# Reading a basic helix and a polar loop: an antibody against an AraC family regulator

Our target is an AraC family transcriptional regulator from Flavobacteriales, perhaps only one domain of it. The site poses a mixed chemical problem. One stretch of helix offers arginines and lysine, which invite acids and flat aromatic rings. Next to it, a short loop and the start of another helix offer small hydroxyl side chains and exposed backbone, which ask for well-placed hydrogen bonds. A binder has to satisfy both at once.

The binder is an antibody Fv, a heavy and a light variable domain. Every structure and every ranking here is computed, not measured, so whether any of these designs really binds is unknown.

Target sequence: MHLTSKYLTTIIRKQTGKSILVWINEAVITQAKSLLKTTNLSVMEIADVLNFAESSLFCRFFKRYTSMTPSAYRGN

Starting design: VH: EVKLEESGGGLVQPGGSMKLSCATSGFNFDNFWMDWVRQSPEKGLEWVAEILNKKDGSATYYAESVKGRFTISRDDSKRRVYLQMNTLRAEDTGIYYCTGEPDNYAYLAYWGQGTLVTVSA VL: DVVMTQTPLSLPVSLGNQASISCRSSQSLLTSDGSSSLHWYLQKPGQSPKLLIYKASNRASGVPDRFSGSGSGTDFTLKISRVEAEDLGVYFCSQWLEDTATFGSGTKLEIK

Computed backbone of the complex, before any changes:
């Protein structure tokens, strides 16, 4: 099952009143940054490893939370 | 000097097809994600579609209202973006803007002048 | 989808006076760096929208300092300290945090 930010945001807001999504997203972002810097995995492969339903969802998530595209972050 | 110039709009019947083109210059197109945004009196500004650059996998993403009917594409050698619109509906009527999203910020930095699409019998 | 609600929809103002435009999102727009993914655009008559303010409070290049943005999370404000004729047009807020980017309905700034 692939996670989307919309699904997680809805559940977390209902249960906690705080954005626990911030904590989950930080962990996913940390892992994404590591994969981008330390491997040659494609963006599609990284999206799959991180359980995103589509590579475009991963790319948009990454850029919106870090302000950088995956390719700009990797530095190629 | 940054330029984005849309073309291909016009009058089309419901159910018809139309292809929009966007010619770009003056920025590093290969590093930009490219988007289409439309504007109508009834719905205001509405994001339509996005295509990522090649390094990010050239993936595409669509608004739910156009999914399955519209296809965004890009030609990096010509620095152009396209929007193929099929099965057009009256609610697709509007001004269509080609927009550029830089690789270091999540906003639409560059906008063309727009091309009018009118879907009417 | 994130709903963006702008108020007022029409804002008549005298030249030289302050103008204030509100934007509210149905969800928090906070990102991991503590900023908010909320942007303001100005569409002058007969023109396409142009970026005015990004990440709630940062002026885009060439934007005069009489424009200021504030707010965080869900509630945002754009202020113009001394309105000039060139400031007239429709102001849109926009979010780019969720999968589907959305825009406010716009606020038309016009001379009283």
């Amino acid at each position: 099952m692939h996670l989307t930010s919309k699904y997680l945001t809805t559940i977390i807001r209902k249960q906690t009143g705080k954005s626990i999504l911030v904590w989950i997203n930080e962990a996913v972002i940390t892992q994404a940054k590591s994969l981008l810097k330390t491997t040659n995995l494609s963006v599609m492969e990284i999206a799959d490893v991180l359980n995103f339903a589509e590579s475009s969802l991963f790319c948009r998530f990454f850029k919106r939370y870090t302000s950088m595209t995956p390719s700009a972050y990797r530095g190629n | 000097e940054v330029k984005l110039e849309e073309s291909g709009g016009g009058l089309v019947q419901p159910g018809g097809s139309m292809k929009l083109s966007c010619a770009t210059s003056g920025f590093n197109f290969d590093n930009f994600w490219m988007d289409w945004v439309r504007q109508s009196p009834e719905k205001g500004l509405e994001w339509v579609a996005e295509i990522l650059n090649k390094k990010d996998g050239s993936a595409t993403y669509y608004a739910e209202s156009v999914k399955g009917r519209f296809t965004i594409s890009r030609d990096d050698s010509k620095r152009r973006v396209y929007l193929q619109m099929n099965t057009l509906r009256a609610e697709d009527t509007g001004i269509y803007y080609c927009t550029g999203e830089p690789d270091n910020y999540a906003y639409l930095a560059y906008w063309g002048q727009g091309t009018l699409v009118t879907v009417s019998a | 989808d994130v709903v963006m609600t702008q108020t007022p929809l029409s804002l008549p103002v005298s030249l030289g006076n302050q103008a204030s435009i509100s934007c509210r999102s149905s969800q928090s727009l906070l990102t991991s760096d503590g900023s908010s993914s909320l942007h303001w655009y100005l569409q002058k008559p007969g023109q396409s929208p142009k970026l005015l303010i990004y990440k709630a409070s940062n002026r885009a290049s060439g934007v005069p300092d009489r424009f200021s943005g504030s707010g965080s999370g869900t509630d945002f404000t754009l202020k113009i300290s001394r309105v000039e004729a060139e400031d007239l047009g429709v102001y849109f807020c926009s979010q780019w945090l969720e999968d589907t980017a959305t825009f406010g309905s716009g606020t038309k700034l016009e001379i009283k």

Binder residues carry the prefix H: or L:, and residues without a prefix are the target's. Numbers run straight along each chain, not by an antibody scheme.

In the starting model, H:Trp33 lies across Cys59, Arg60, Lys63 and Thr69. H:Glu50 forms a salt bridge with Arg60, and H:Glu101 forms one with Lys63. H:Asp56 hydrogen-bonds to Ser71. The light chain sits near Arg64 and Tyr65. Each trial changes the running best, and only a design that ranks higher replaces it.

## The central tryptophan and the light-chain edge

Trial 1 pairs H:W33E with L:T100Y. H:Trp33 is the broad central contact just described, while L:Thr100 only grazes Arg60 and Arg64. The pair ranks far lower, and the running best stays. The model cannot place either new side chain with confidence. A likely reason is that glutamate, though its charge suits a basic surface, lacks the aromatic area of tryptophan; the tyrosine's share is unknown.

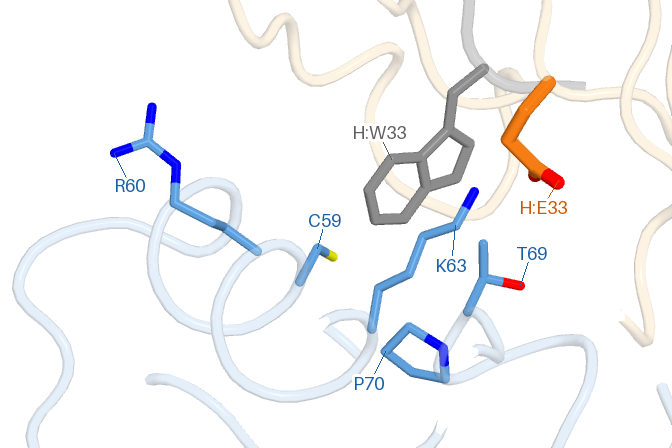
Trial 1, H:W33E: old side chain in gray, new one in orange, and target residues Cys59, Arg60, Lys63, Thr69 and Pro70 in blue. Throughout, dashed lines are the polar contacts of just the one model drawn; the text goes by what most predictions agree on, which may be fewer bonds.

Trial 2 moves to the third light-chain loop with L:W96Y and L:L97M. Both old residues hydrogen-bond to Arg64 through their backbones, and L:Leu97 also packs against Tyr65. This pair ranks level with the running best, which is kept. L:Tyr96 retains the backbone bond, while L:Met97 makes only light contact with Arg64 and Tyr65. Perhaps the side chains matter little here because the backbone does much of the work.

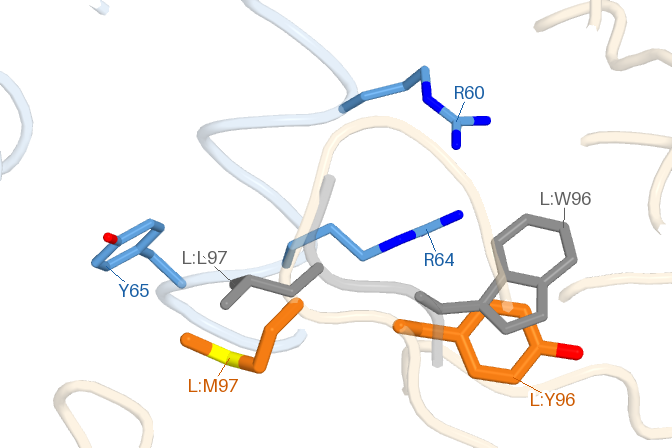
Trial 2, L:W96Y and L:L97M, with target residues Arg60, Arg64 and Tyr65.

## The acid, the loops and the hydroxyl patch

Trial 3 is a single substitution, H:E101Y. H:Glu101 packs on Lys63 and pairs with its charge. The new design ranks lower and is set aside. H:Tyr101 has no confident placement. The simplest inference is that an uncharged ring cannot replace the salt bridge to the lysine.

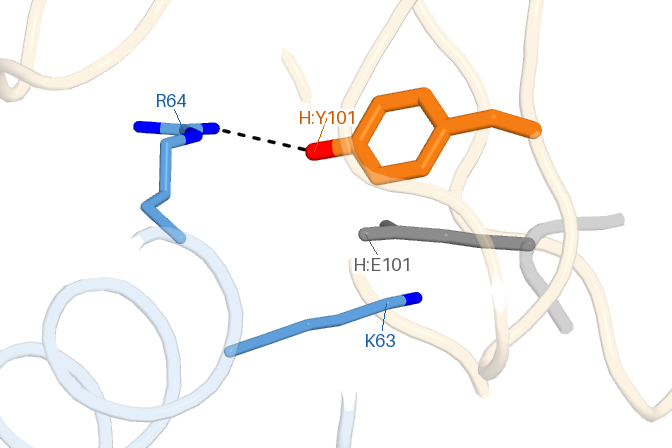
Trial 3, H:E101Y, with target residues Lys63 and Arg64.

Trial 4 combines H:L52D and H:A106T. H:Leu52 packs on Cys59, and H:Ala106 lightly touches Lys63 and Arg64. Together they rank lower, so the running best stands. Neither new residue settles into a trusted position. Aspartate may give up the nonpolar contact that leucine makes with the cysteine, but the pairing leaves the blame unassigned.

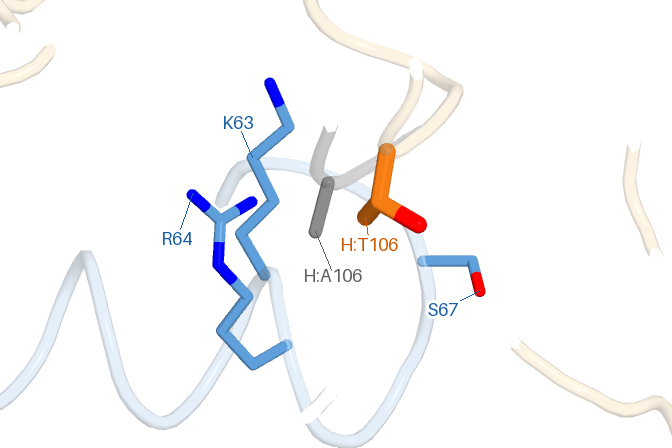
Trial 4, H:A106T, with target residues Lys63, Arg64 and Ser67.

Trial 5 returns to position 52 with H:L52V, alongside H:D103S. H:Asp103 shares a backbone-to-backbone hydrogen bond with Thr69 and packs on Thr69 and Ala72. The result is a tie, and nothing is carried forward. H:Val52 now only skims Cys59. H:Ser103 keeps the backbone bond and the Thr69 contact but loses Ala72. Elsewhere H:Glu50 gains a salt bridge with Arg64, while L:Lys55 loses its hydrogen bond to Ser67. These gains and losses may roughly cancel.

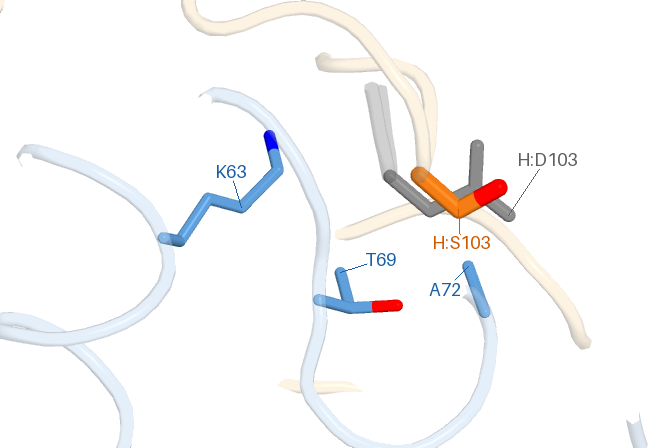
Trial 5, H:D103S, with target residues Lys63, Thr69 and Ala72.

Trial 6 joins H:D103I to L:K55D. The first replaces that same loop aspartate; the second replaces the lysine whose side chain hydrogen-bonds to Ser67. The design ranks far lower and goes no further. With no confident position for either new residue, the contacts cannot say which substitution does the damage, or how.

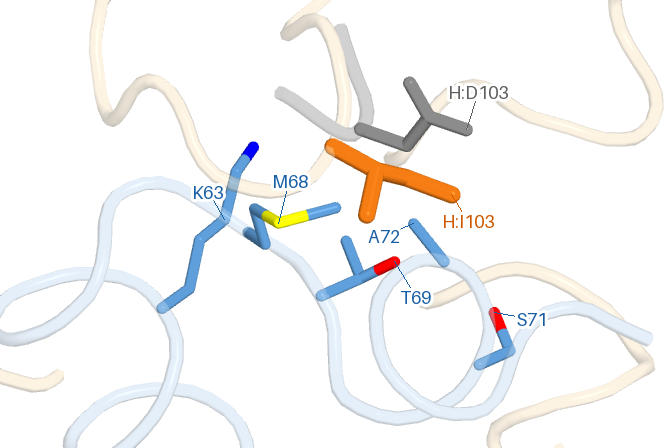
Trial 6, H:D103I laid onto the earlier design's pose, with target residues Lys63, Met68, Thr69, Ser71 and Ala72.

Trial 7 pairs H:D103P with L:D99E. L:Asp99 contributes a backbone hydrogen bond to Arg60. This time the design ranks higher and becomes the running best. H:Pro103 keeps the backbone bond and the packing on Thr69, and L:Glu99 packs on Leu57. Around them, H:Glu101 now pairs with Arg60 and L:Glu98 with Arg64. Better use of acids against arginines may explain the gain, though the two substitutions cannot be separated.

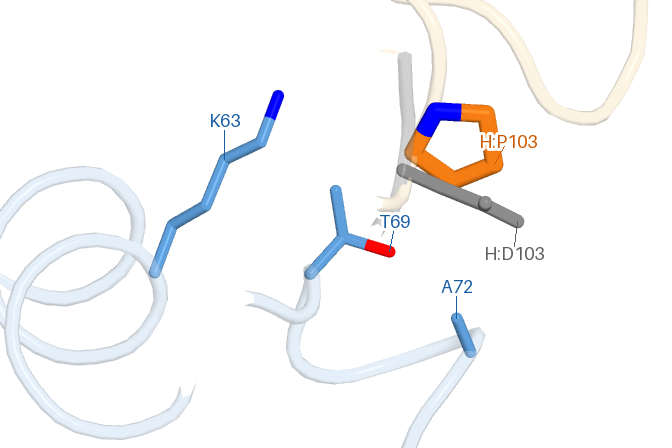
Trial 7, H:D103P, with target residues Lys63, Thr69 and Ala72.

Trial 8 tests H:D56L with H:Y105A. The side chain of H:Asp56 hydrogen-bonds to both the backbone and the side chain of Ser71, and H:Tyr105 makes a backbone hydrogen bond to Lys63. The pair ranks far lower and is dropped. Neither replacement has a dependable pose. Leucine cannot make the aspartate's hydrogen bonds, a plausible cause, but the loss of the tyrosine may contribute too.

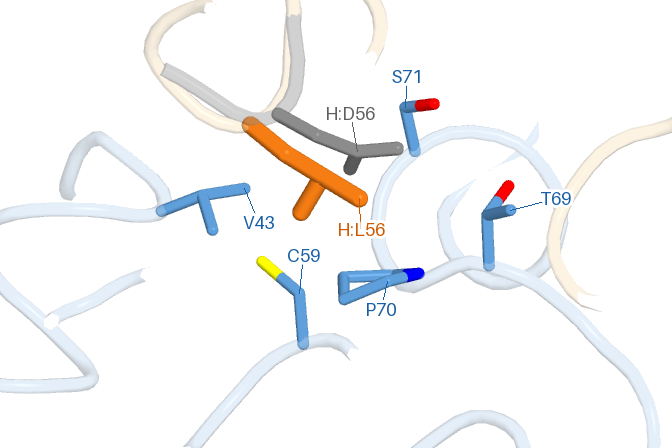
Trial 8, H:D56L laid onto the earlier design's pose, with target residues Val43, Cys59, Thr69, Pro70 and Ser71.

## Second and third heavy-chain loops, with the light edge

Trial 9 brings H:L52H and L:L97K. H:Leu52 still packs on Cys59, and L:Leu97 now only brushes Arg64. The design ranks higher and takes over as the running best. H:His52 reaches both Ser56 and Cys59, and L:Lys97 hydrogen-bonds to Arg64 through its backbone. Histidine, polar as well as aromatic, may suit the serine and cysteine better than leucine does, but the lysine arrives with it.

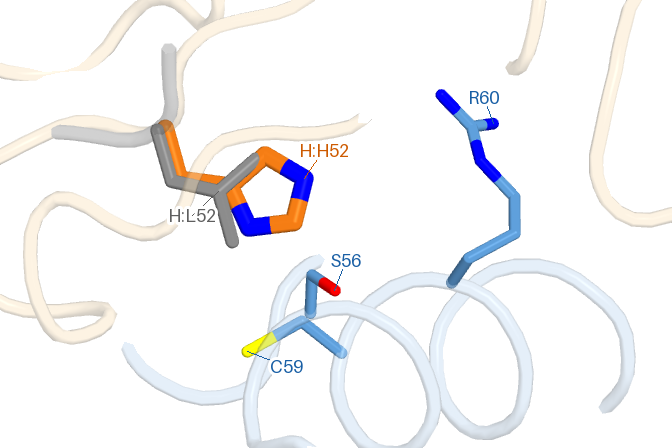
Trial 9, H:L52H, with target residues Ser56, Cys59 and Arg60.

Trial 10 revisits the center alone, with H:W33Q. The tryptophan still covers Cys59, Arg60, Lys63 and Thr69. The substitution ranks lower and is not kept. H:Gln33 holds only Thr69, and the whole pose shifts: H:Glu50 swaps Arg60 for Lys63, and H:His52 loses both its packing contacts. Polarity without a large aromatic surface seems insufficient here, in keeping with the glutamate trial.

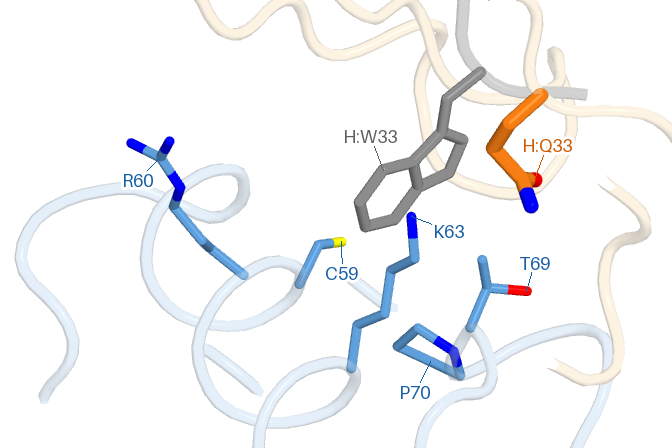
Trial 10, H:W33Q, with target residues Cys59, Arg60, Lys63, Thr69 and Pro70.

Trial 11 is H:P102R. H:Pro102 gives a backbone hydrogen bond to Lys63. The arginine version ranks lower, leaving the running best in place. H:Arg102 makes no steady contact with the target, and H:His52 no longer packs on Cys59. A positive side chain near a lysine probably meets repulsion.

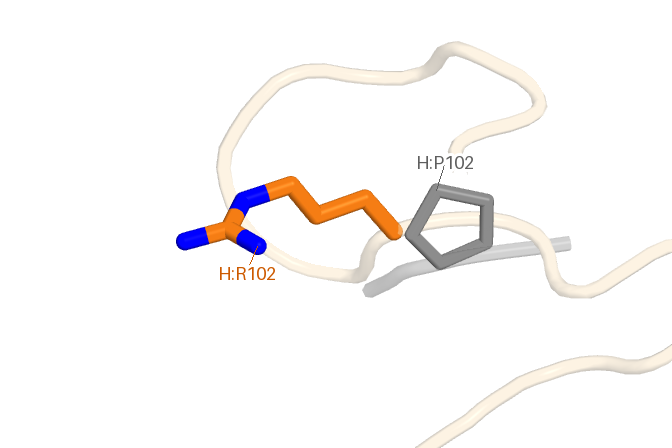
Trial 11, H:P102R, where no target residue is close enough to be drawn.

Trial 12 changes two neighbors, H:P103I and H:N104Q. H:Pro103 has its backbone bond with Thr69, while H:Asn104 sits lightly against Ser67 and Met68. The pair ranks lower and is discarded. Yet H:Ile103 keeps the bond and adds packing on Thr69 and Ala72, and H:Gln104 also comes near Ala72. These local contacts do not explain the drop.

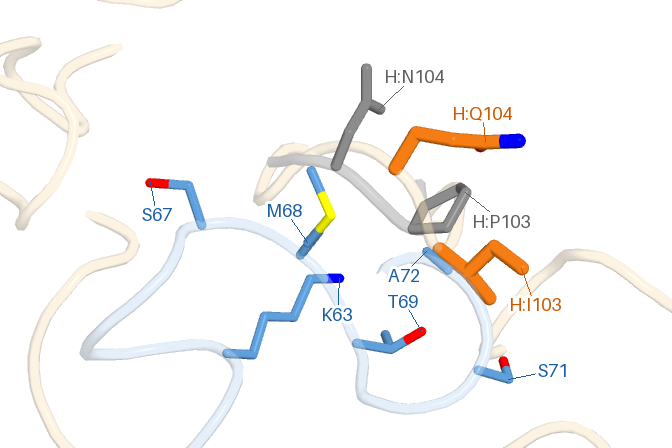
Trial 12, H:P103I and H:N104Q, with target residues Lys63, Ser67, Met68, Thr69, Ser71 and Ala72.

Trial 13 leaves the proline alone and makes only H:N104T, at that same lightly touching asparagine. It ranks higher, and the threonine is carried forward. H:Thr104 itself still touches only lightly, at Lys63, Ser67 and Met68. Nearby, H:Tyr105 gains a backbone-to-backbone hydrogen bond with Ser67 and packs on it, and H:Tyr61 packs on Arg60, though H:Glu101 gives up its salt bridge with Arg60. The benefit may therefore be indirect, through the neighbors.

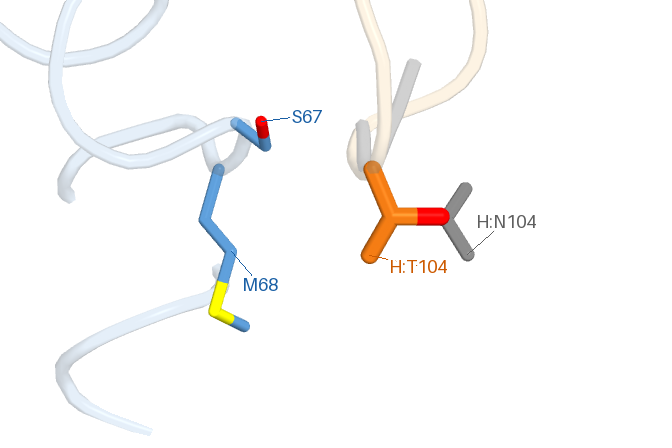
Trial 13, H:N104T, with target residues Ser67 and Met68.

Trial 14 asks a fine question with H:D56N: same size, no charge. H:Asp56 still holds Ser71 by its backbone and side chain. The design ranks far lower and is rejected. H:Asn56 packs on Ser56 and Cys59 instead, its bonds to Ser71 are gone, and H:Lys55 also loses Ser71. The negative charge itself appears to matter, since asparagine is otherwise so similar.

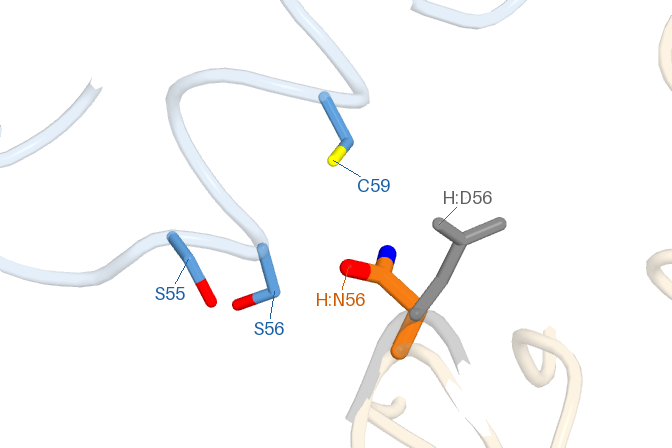
Trial 14, H:D56N, the old binder laid onto the new pose, with target residues Ser55, Ser56 and Cys59.

Trial 15 couples H:A59V with H:Y105R. H:Ala59 packs on Ser56; H:Tyr105 has backbone bonds to Lys63 and Ser67 and packs on the serine. The pair ranks far lower, so neither enters the running best. H:Val59 keeps its contact, and H:Arg105 keeps both backbone bonds but not the packing. Another positive charge close to Lys63 may be unfavorable, although valine's part is not isolated.

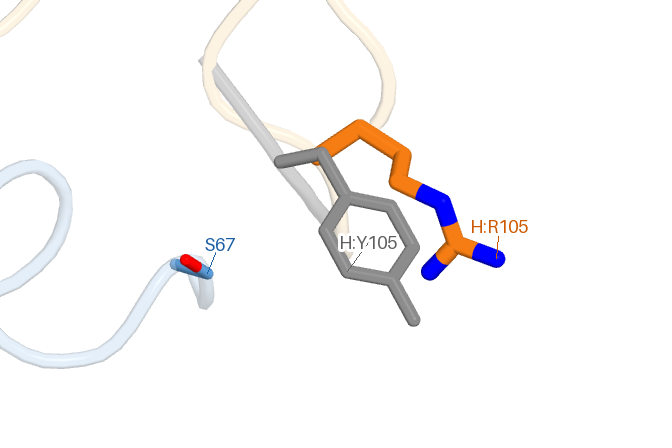
Trial 15, H:Y105R, with target residue Ser67.

Trial 16 reverses a charge with L:K97E. L:Lys97 now barely meets Arg64. The outcome is a draw, and the lysine stays. L:Glu97 lightly touches Arg64 and Tyr65. With so little contact either way, the side chain's charge probably has little to act on.

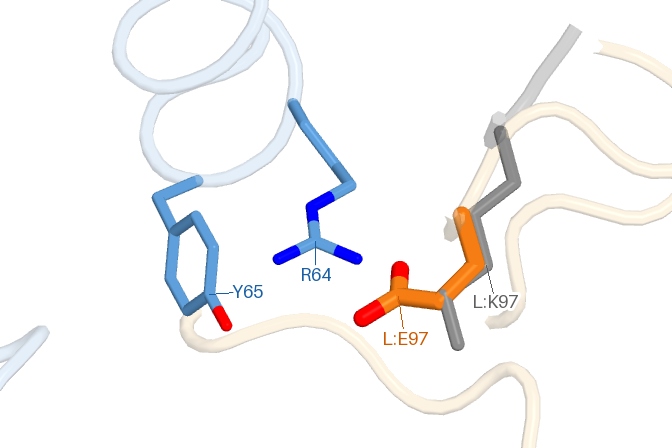
Trial 16, L:K97E, with target residues Arg64 and Tyr65.

## The whole interface

The best design overall is the one from trial 13. It carries H:L52H, H:D103P, H:N104T, L:L97K and L:D99E, and is predicted to rank far higher than the start. Confidence in its modeled interface is moderate.

Final design: VH: EVKLEESGGGLVQPGGSMKLSCATSGFNFDNFWMDWVRQSPEKGLEWVAEIHNKKDGSATYYAESVKGRFTISRDDSKRRVYLQMNTLRAEDTGIYYCTGEPPTYAYLAYWGQGTLVTVSA VL: DVVMTQTPLSLPVSLGNQASISCRSSQSLLTSDGSSSLHWYLQKPGQSPKLLIYKASNRASGVPDRFSGSGSGTDFTLKISRVEAEDLGVYFCSQWKEETATFGSGTKLEIK

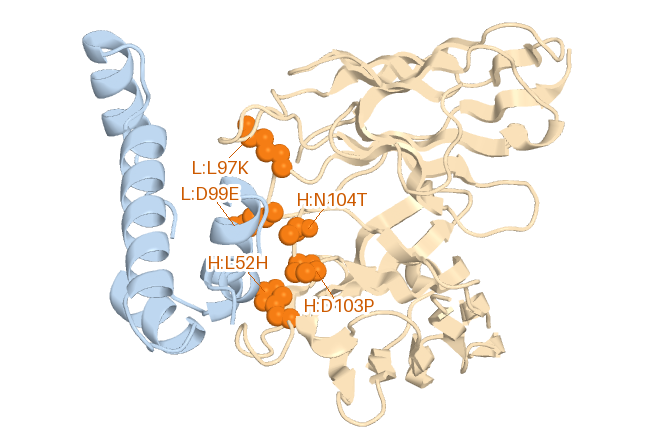
The whole final complex, target in pale blue and binder in pale orange, with side chains that differ from the start as orange spheres.

## What this target wants from a binder

The predictions favor a large aromatic residue at H:33, spread over Cys59, Arg60, Lys63 and Thr69; glutamine alone ranks lower there, and glutamate does so in company. They favor aspartate at H:56 to hold Ser71, and even asparagine is a poor substitute. They favor an acid at H:101, facing the basic helix.

In the third heavy loop, proline at H:102 is preferred to arginine. Proline at H:103 looks useful, but it arrives with L:D99E, and both isoleucine trials there include a second substitution. Threonine at H:104 has the clearest support, having been tested alone. Tyrosine at H:105 is worth keeping, with the caution that alanine and arginine were each tried only in pairs.

At H:52, histidine is the favored choice, valine appears tolerable and aspartate doubtful, all from paired trials. Position L:97 is forgiving, so effort is better spent elsewhere. Above all, the predictions advise against stripping acids from the contacts with Lys63 and Ser71, giving up the central aromatic surface, or placing new positive charge beside Lys63.